Client: The target is a YopX protein domain-containing protein from Maribacter sp.

Target sequence: MKSQELRIGNWVDFEYGETERTYGFETQIEDAEDLVQIEHGNMKCRAIPLTKEWLEKFGFVKKTHSYTKDRISIKEQRKGYYFYHTGMEIKYVHQVQNLYYALTNEELTLKDETVIKD

Starting nanobody: QVQLQESGGGLVQAGSSLRLACAATGSITKVKLWGWYRQAPGKQRGMVAIIYNPVLTTYADSVKGRFTISRDNAKNTVYLQMNSLKPEDTATYYCHAIVKERSSNGRTFGAYWGQGTQVTVSS

Backbone model:
Amino acid sequence: MKSQELRIGNWVDFEYGETERTYGFETQIEDAEDLVQIEHGNMKCRAIPLTKEWLEKFGFVKKTHSYTKDRISIKEQRKGYYFYHTGMEIKYVHQVQNLYYALTNEELTLKDETVIKD
Amino acid sequence: QVQLQESGGGLVQAGSSLRLACAATGSITKVKLWGWYRQAPGKQRGMVAIIYNPVLTTYADSVKGRFTISRDNAKNTVYLQMNSLKPEDTATYYCHAIVKERSSNGRTFGAYWGQGTQVTVSS
């Protein structure tokens, strides 16, 4: 995955290792240095597949055949998610974040993030 | 290299409280995630609590409402406040951290474990 696809605040699955194993760790890109290190290959990451659980965490509300937030509708068809207006497939969490930002000029945040403790 | 140092374990009676602490030292840019795990004899190591940032925490069902995880970023330290302790909480408690660390290549992520601290809760 190239840094050009990514923005600060995007959720990605970063690689880390313990002894002889490589594991994943889902977290947000925090700053420009993270993007530099991703581009240089020092911080390796993978895209996070979009799921209904992720859409719900972002505050999308389930409708009959779609998930909707702030006039943005994402259809659930077979095993994929599609932007209502264009039919473009949305495969990854960061793509939803970037679509939402492009259409609303606001960042997509986790639901109830301000409710979780100290 | 990063090291994790645990403290605060001990032997207490049921209903008592304990506070565990774990400090990280070394070539650290930022601790991204802290966790507390525990392992009782004959059981696998299990998650107790995880804190990503002050607003995003996760607890095992068995400790919800009794245990509180918190962090002090200035001290690179995580805490576990354990209230209303039960004999079932008896275990070795391990600190875990995923760290954004400095390396010869700039930055990278590493995962680290403490050596464990014993918590024993008697009836």

Consultant: Nothing here is measured; structures and effects on binding alike are computed predictions.

Client: Which way does binding move with K100R, in the binder's CDR3?

Consultant: Downward: predicted binding deteriorates. K100 forms salt bridges with target E30 and D34. Arginine keeps the charge, but this mutant cannot be placed reliably on the target, so there are no new contacts to explain the decline. The starting sequence remains the working design.

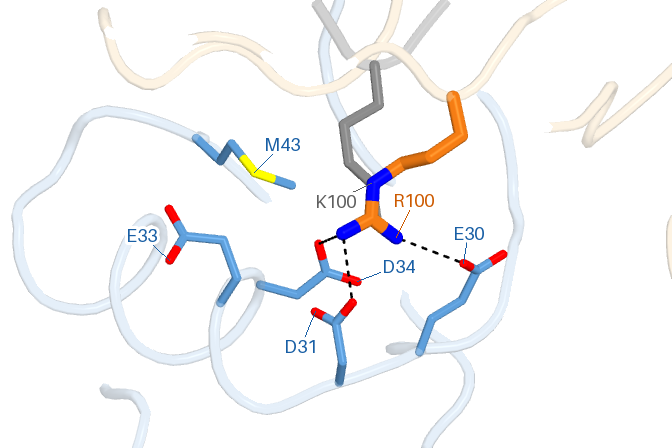
K100R near target E30, D31, E33, D34 and M43, with the old side chain gray, the new one orange and target residues blue. Dashes in these pictures mark polar contacts in a single prediction; a bond that most other predictions lack is treated as absent in the text.

Client: Is binding lost with L33R, in CDR1?

Consultant: No, a gain is predicted. Arginine lies against target F25 as leucine does, and adds a salt bridge to target D118. That probably helps offset binder Y52 losing its hydrogen bond to target T27. L33R enters the working design.

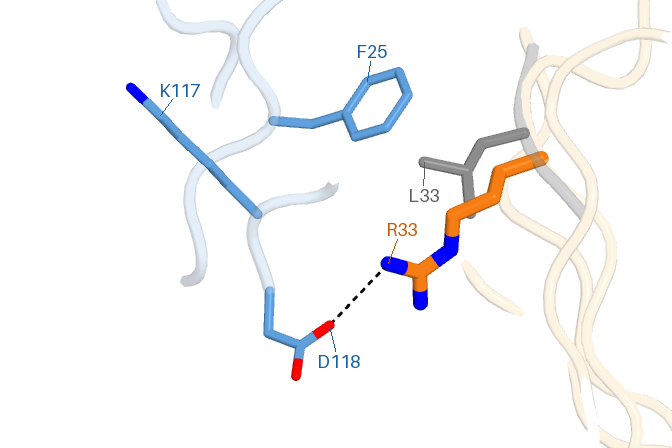
L33R with target F25, K117 and D118.

Client: Should I expect R33L+Y52R+L56R to leave binding intact, or change it?

Consultant: Expect a change, much for the worse. Reverting position 33 removes the bridge to target D118. In CDR2, R52 gives up packing on target F25 and I116, while R56 moves to target L110 and E113. The whole binder shifts, and no single substitution can be blamed.

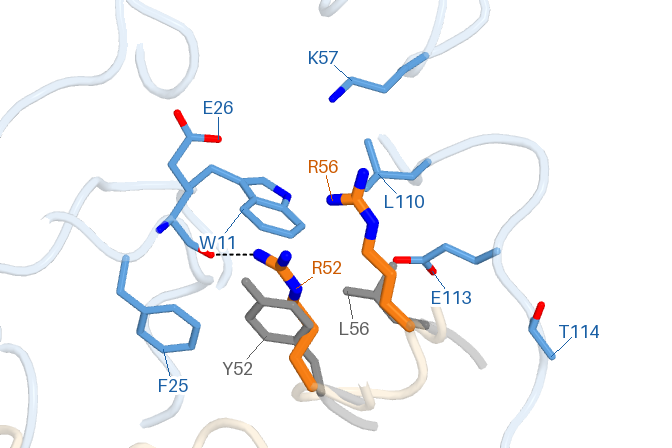
L56R and Y52R near target W11, F25, E26, L110 and E113, with the old binder laid onto the new pose.

Client: What direction does K32Y+R107Y+T108R take?

Consultant: Downward: modelled binding weakens. The tyrosines make hydrogen bonds but forfeit salt bridges to target E30, D31 and D34, and R108 loses threonine's hydrogen bond to the target's N42 backbone. Poorer charge pairing is a plausible cause.

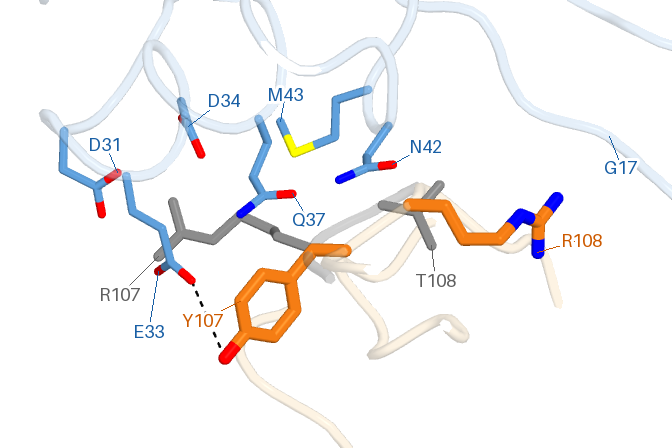
R107Y and T108R with target D31, E33, D34, Q37 and N42.

Client: Does Y52Q cost any binding?

Consultant: No, it's predicted to be preserved. Tyrosine rests on target F25 and I116, whereas glutamine only grazes target E26, and binder R33 loses its salt bridge. Those contacts seem dispensable here, so that bridge may not fully explain the L33R gain. The working design keeps Y52.

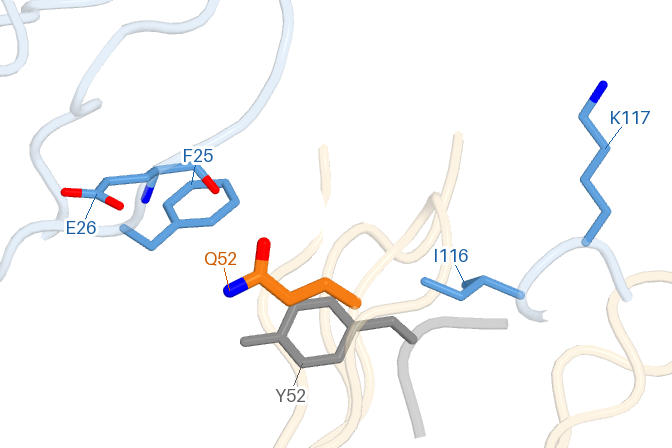
Y52Q with target F25, E26, I116 and K117.

Client: Does K100R+R107Y+F109L, all in CDR3, leave binding intact or change it?

Consultant: It changes predicted binding greatly for the better. R100 takes over the bridges to target D31 and D34 from R107, while Y107 retains contact with target E33 and Q37. L109 reaches target F25 as well as F14 and M43, and binder K30 and K32 gain salt bridges. Since K100R alone fares worse, its effect apparently depends on its neighbours. All three join the working design.

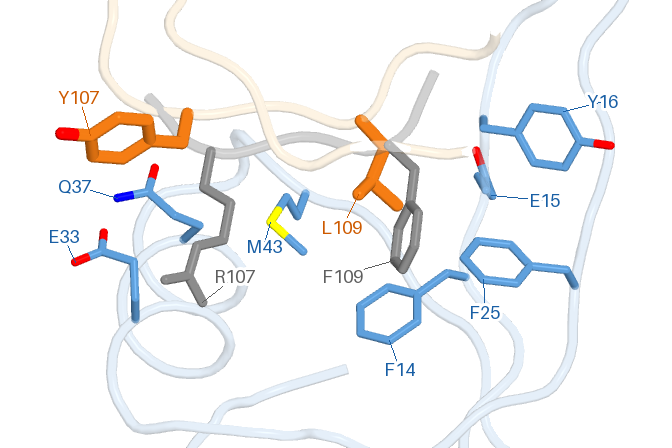
R107Y and F109L with target F14, F25, E33, Q37 and M43.

Client: Which way does N105D+L109A go?

Consultant: Steeply downward, in the prediction. D105 keeps the backbone hydrogen bond to target N42, but alanine cannot match leucine's packing against target F14, F25 and M43. Leaving that hydrophobic patch underfilled is the likelier cause, though the added charge could contribute.

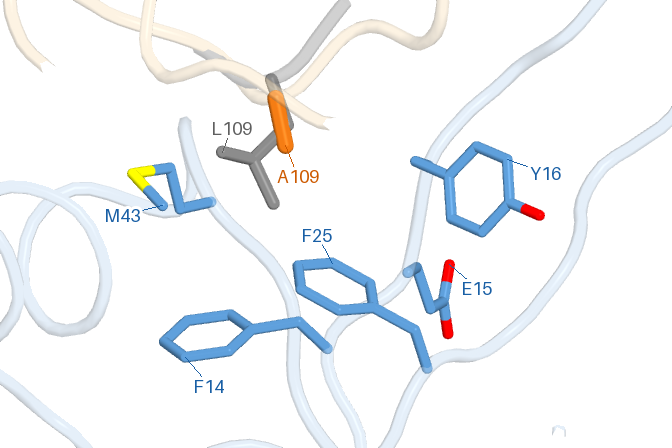
L109A with target F14, Y16, F25 and M43.

Client: Is binding lost with K32D?

Consultant: Yes, predicted binding declines sharply. Lysine pairs with target E30 and D34. Aspartate loses both bridges and sets a negative charge beside E30, and binder K30 also loses its bridge to target D31. This lone substitution suggests that the acidic patch repels another acid.

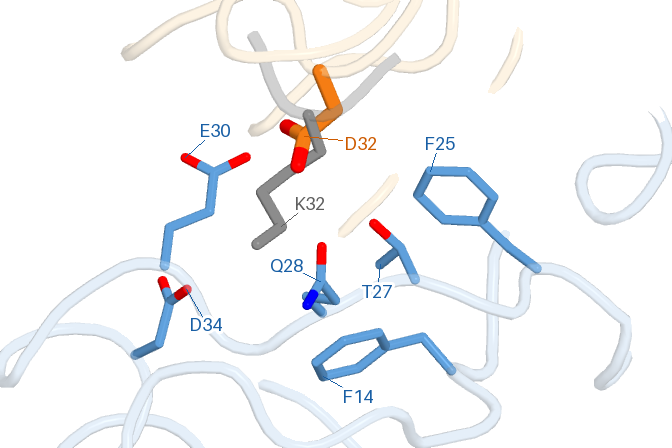
K32D with target F25, Q28, E30 and D34.

Client: Will V55H+T57I+R100K leave binding as it is?

Consultant: It's expected to change for the worse. CDR2 positions 55 and 57 have little contact before or after. K100 bridges to target E33 and D34 but misses D31, so arginine may fit this setting better, although its effect isn't isolated.

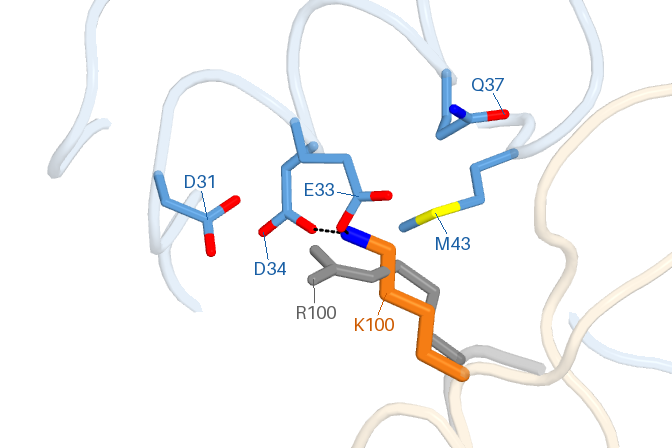
R100K with target D31, E33, D34 and M43.

Client: Does N53S, in CDR2, move binding either way?

Consultant: No directional change is predicted. Asparagine sits against target E30 and serine hydrogen bonds to it, apparently an even exchange. The working design keeps N53.

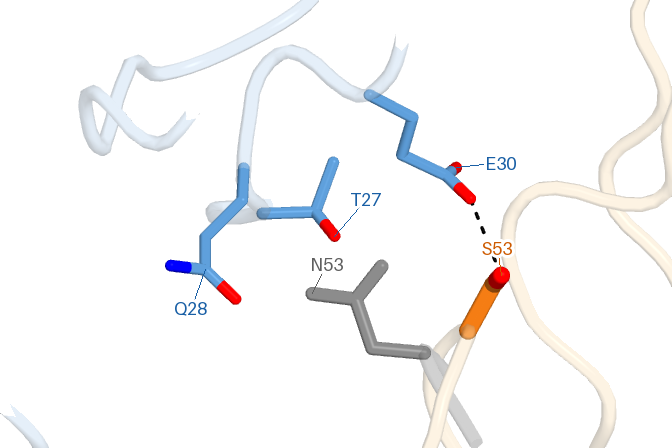
N53S with target T27, Q28 and E30.

Client: Does N105D+G106L cost binding?

Consultant: Yes, computed binding declines. Binder positions 105 and 108 lose their hydrogen bonds to target N42, and Y107 loses its bond to target Q37. Glycine allows backbone shapes that leucine disfavors, so the loop may be distorted, though D105 could also matter.

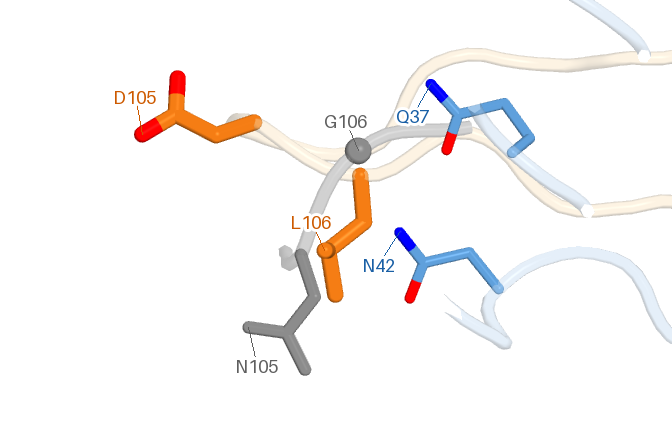
G106L and N105D with target Q37 and N42.

Client: Should I expect V55H+R100K+A111K to preserve binding or alter it?

Consultant: Expect a large change for the worse. No dependable bound arrangement emerges, so the contacts can't say why. A111 normally nestles against target Y16 and E18, where lysine might be too long, but that is conjecture.

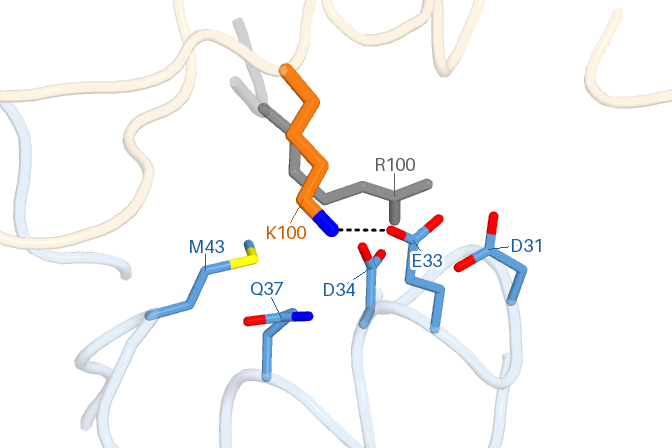
R100K with target D31, E33, D34, Q37 and M43.

Client: What is the direction for N53S+G110D?

Consultant: Upward: predicted binding improves. D110 only brushes target Y16 and G17, but binder L109 gains packing on Y16 and a backbone-to-backbone hydrogen bond with G17. Binder T58 also bonds to the target's T114 backbone. Because N53S alone is neutral, G110D seems responsible, alone or with S53, perhaps by settling CDR3 along the target strand. Both enter the working design.

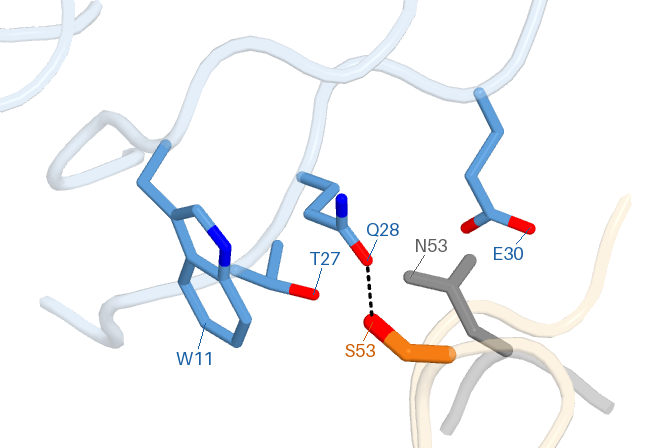
N53S with target W11, T27, Q28 and E30.

Client: Is binding lost with I98Y+Y112K?

Consultant: Yes, a heavy loss is predicted. Y98 still meets target Y16 and F25, and position 112 has little contact either way. However, binder H96 and A111 lose hydrogen bonds to target E18 and G17, respectively. The bulkier ring may push CDR3 off that strand, or Y112 may be needed to support the loop.

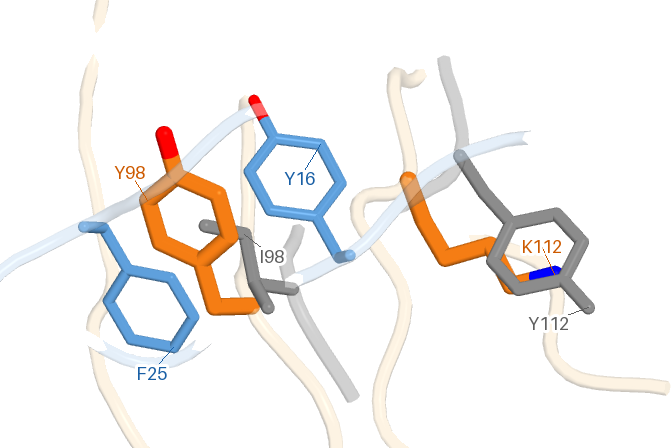
I98Y and Y112K with target Y16 and F25.

Client: Does Y107G+A111L leave binding intact or change it?

Consultant: It changes modelled binding much for the worse. L111 retains alanine's contacts, while G107 lets go of target E33 and Q37. Binder H96 and N105 lose hydrogen bonds too. The missing ring is a plausible cause, though crowding by leucine remains possible.

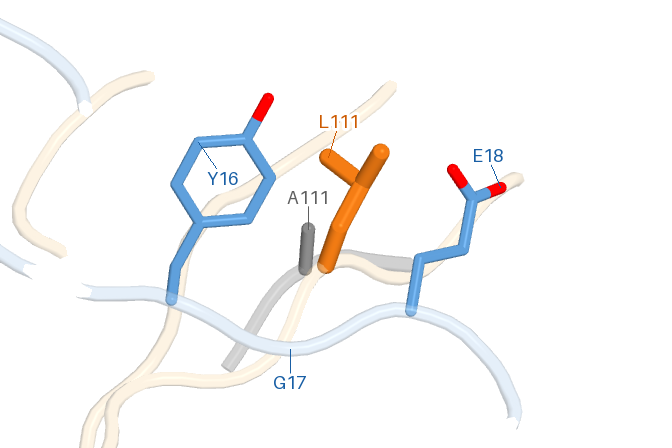
A111L with target Y16, G17 and E18.

Client: Where does N105M+G106S+Y107R take binding?

Consultant: Downward, by prediction. M105 loses the backbone hydrogen bond to target N42, S106 has no lasting contact, and R107 leaves target E33 and Q37. Arginine doesn't recover its original salt bridges, possibly because binder R100 now occupies that site.

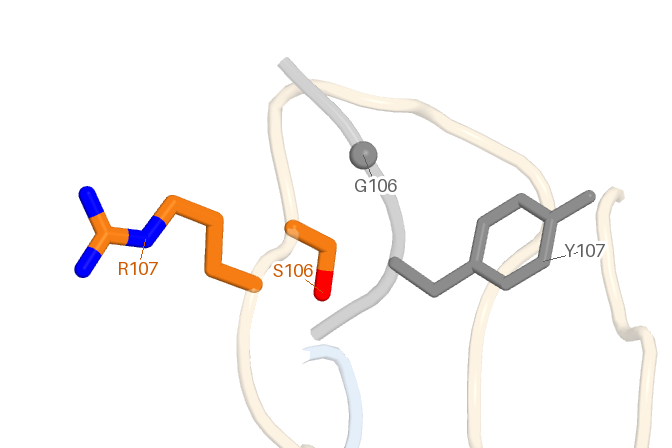
Y107R and G106S, with the old binder laid onto the new pose and no target residue near enough to draw.

Client: Is there a loss with I98A+G106I?

Consultant: Yes, predicted binding falls steeply. A98 still touches target Y16 and F25, and I106 finds no stable partner. The binder shifts, and its CDR2 loses packing by Y52 on target W11 and by L56 on target L110. Less bulk at 98, a stiffer loop at 106, or both could unseat it.

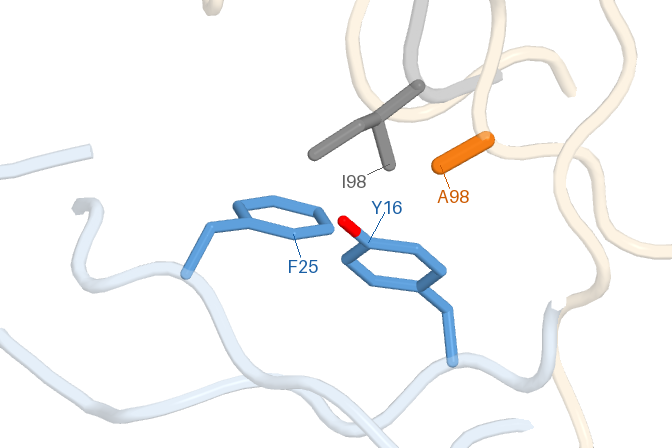
I98A with target Y16 and F25.

Client: Should I expect K32Y+Y52R+G106P to leave binding intact?

Consultant: Expect a change for the worse. Y32 packs broadly but gives up the salt bridges to target E30 and D34. R52 gains a bridge to target D118 but leaves W11, and beside P106, binder N105 loses its bond to target N42. The losses seem to outweigh the gains.

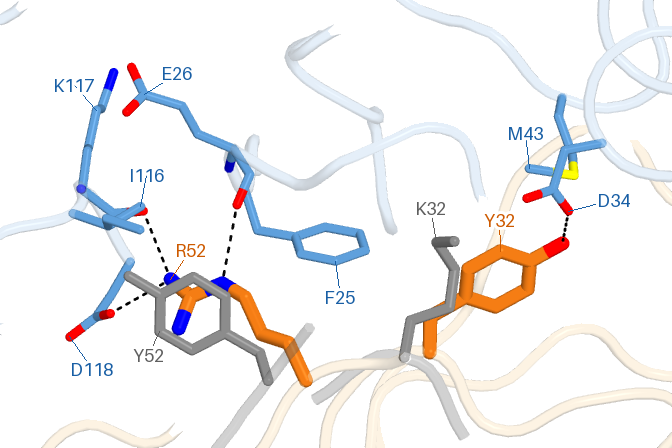
K32Y and Y52R with target F25, E26, D34, M43, I116 and D118.

Client: Which design comes out best overall?

Consultant: The working design carrying L33R+N53S+K100R+R107Y+F109L+G110D. It is predicted to bind far better than the start, with a confidently modelled interface.

Its sequence: QVQLQESGGGLVQAGSSLRLACAATGSITKVKRWGWYRQAPGKQRGMVAIIYSPVLTTYADSVKGRFTISRDNAKNTVYLQMNSLKPEDTATYYCHAIVRERSSNGYTLDAYWGQGTQVTVSS

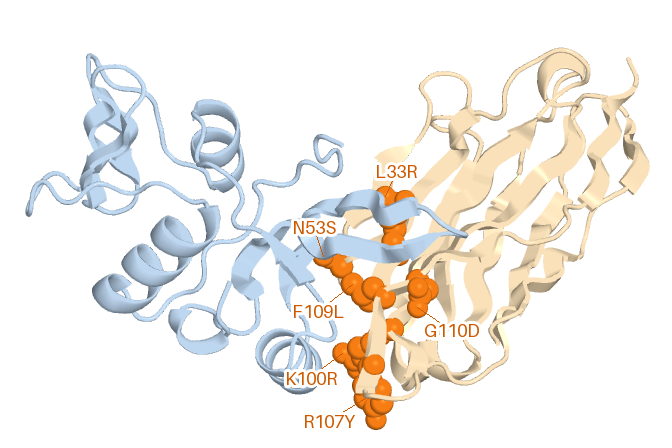
The whole final complex, with the target pale blue, the binder pale orange and side chains that differ from the start as orange spheres.

Client: What does this target want from a binder?

Consultant: The predictions favor positive side chains at binder positions 30, 32 and 100, facing target E30, D31 and D34. Arginine is favored at 100 in the company of Y107 and L109, and also at 33, against target F25.

They also favor medium-sized hydrophobic residues, binder I98 and L109, over target F14, Y16, F25 and M43. Binder Y107 covers target E33 and Q37, while the binder's L109, D110 and small A111 run alongside the strand at target G17. CDR2 appears more forgiving, tolerating glutamine at 52 and serine at 53.

The clearest thing to avoid is an acid at binder position 32. The predictions also discourage resizing I98, stripping the side chain from Y107 or L109, enlarging A111 and replacing G106, though each of those warnings rests on mutants with several substitutions.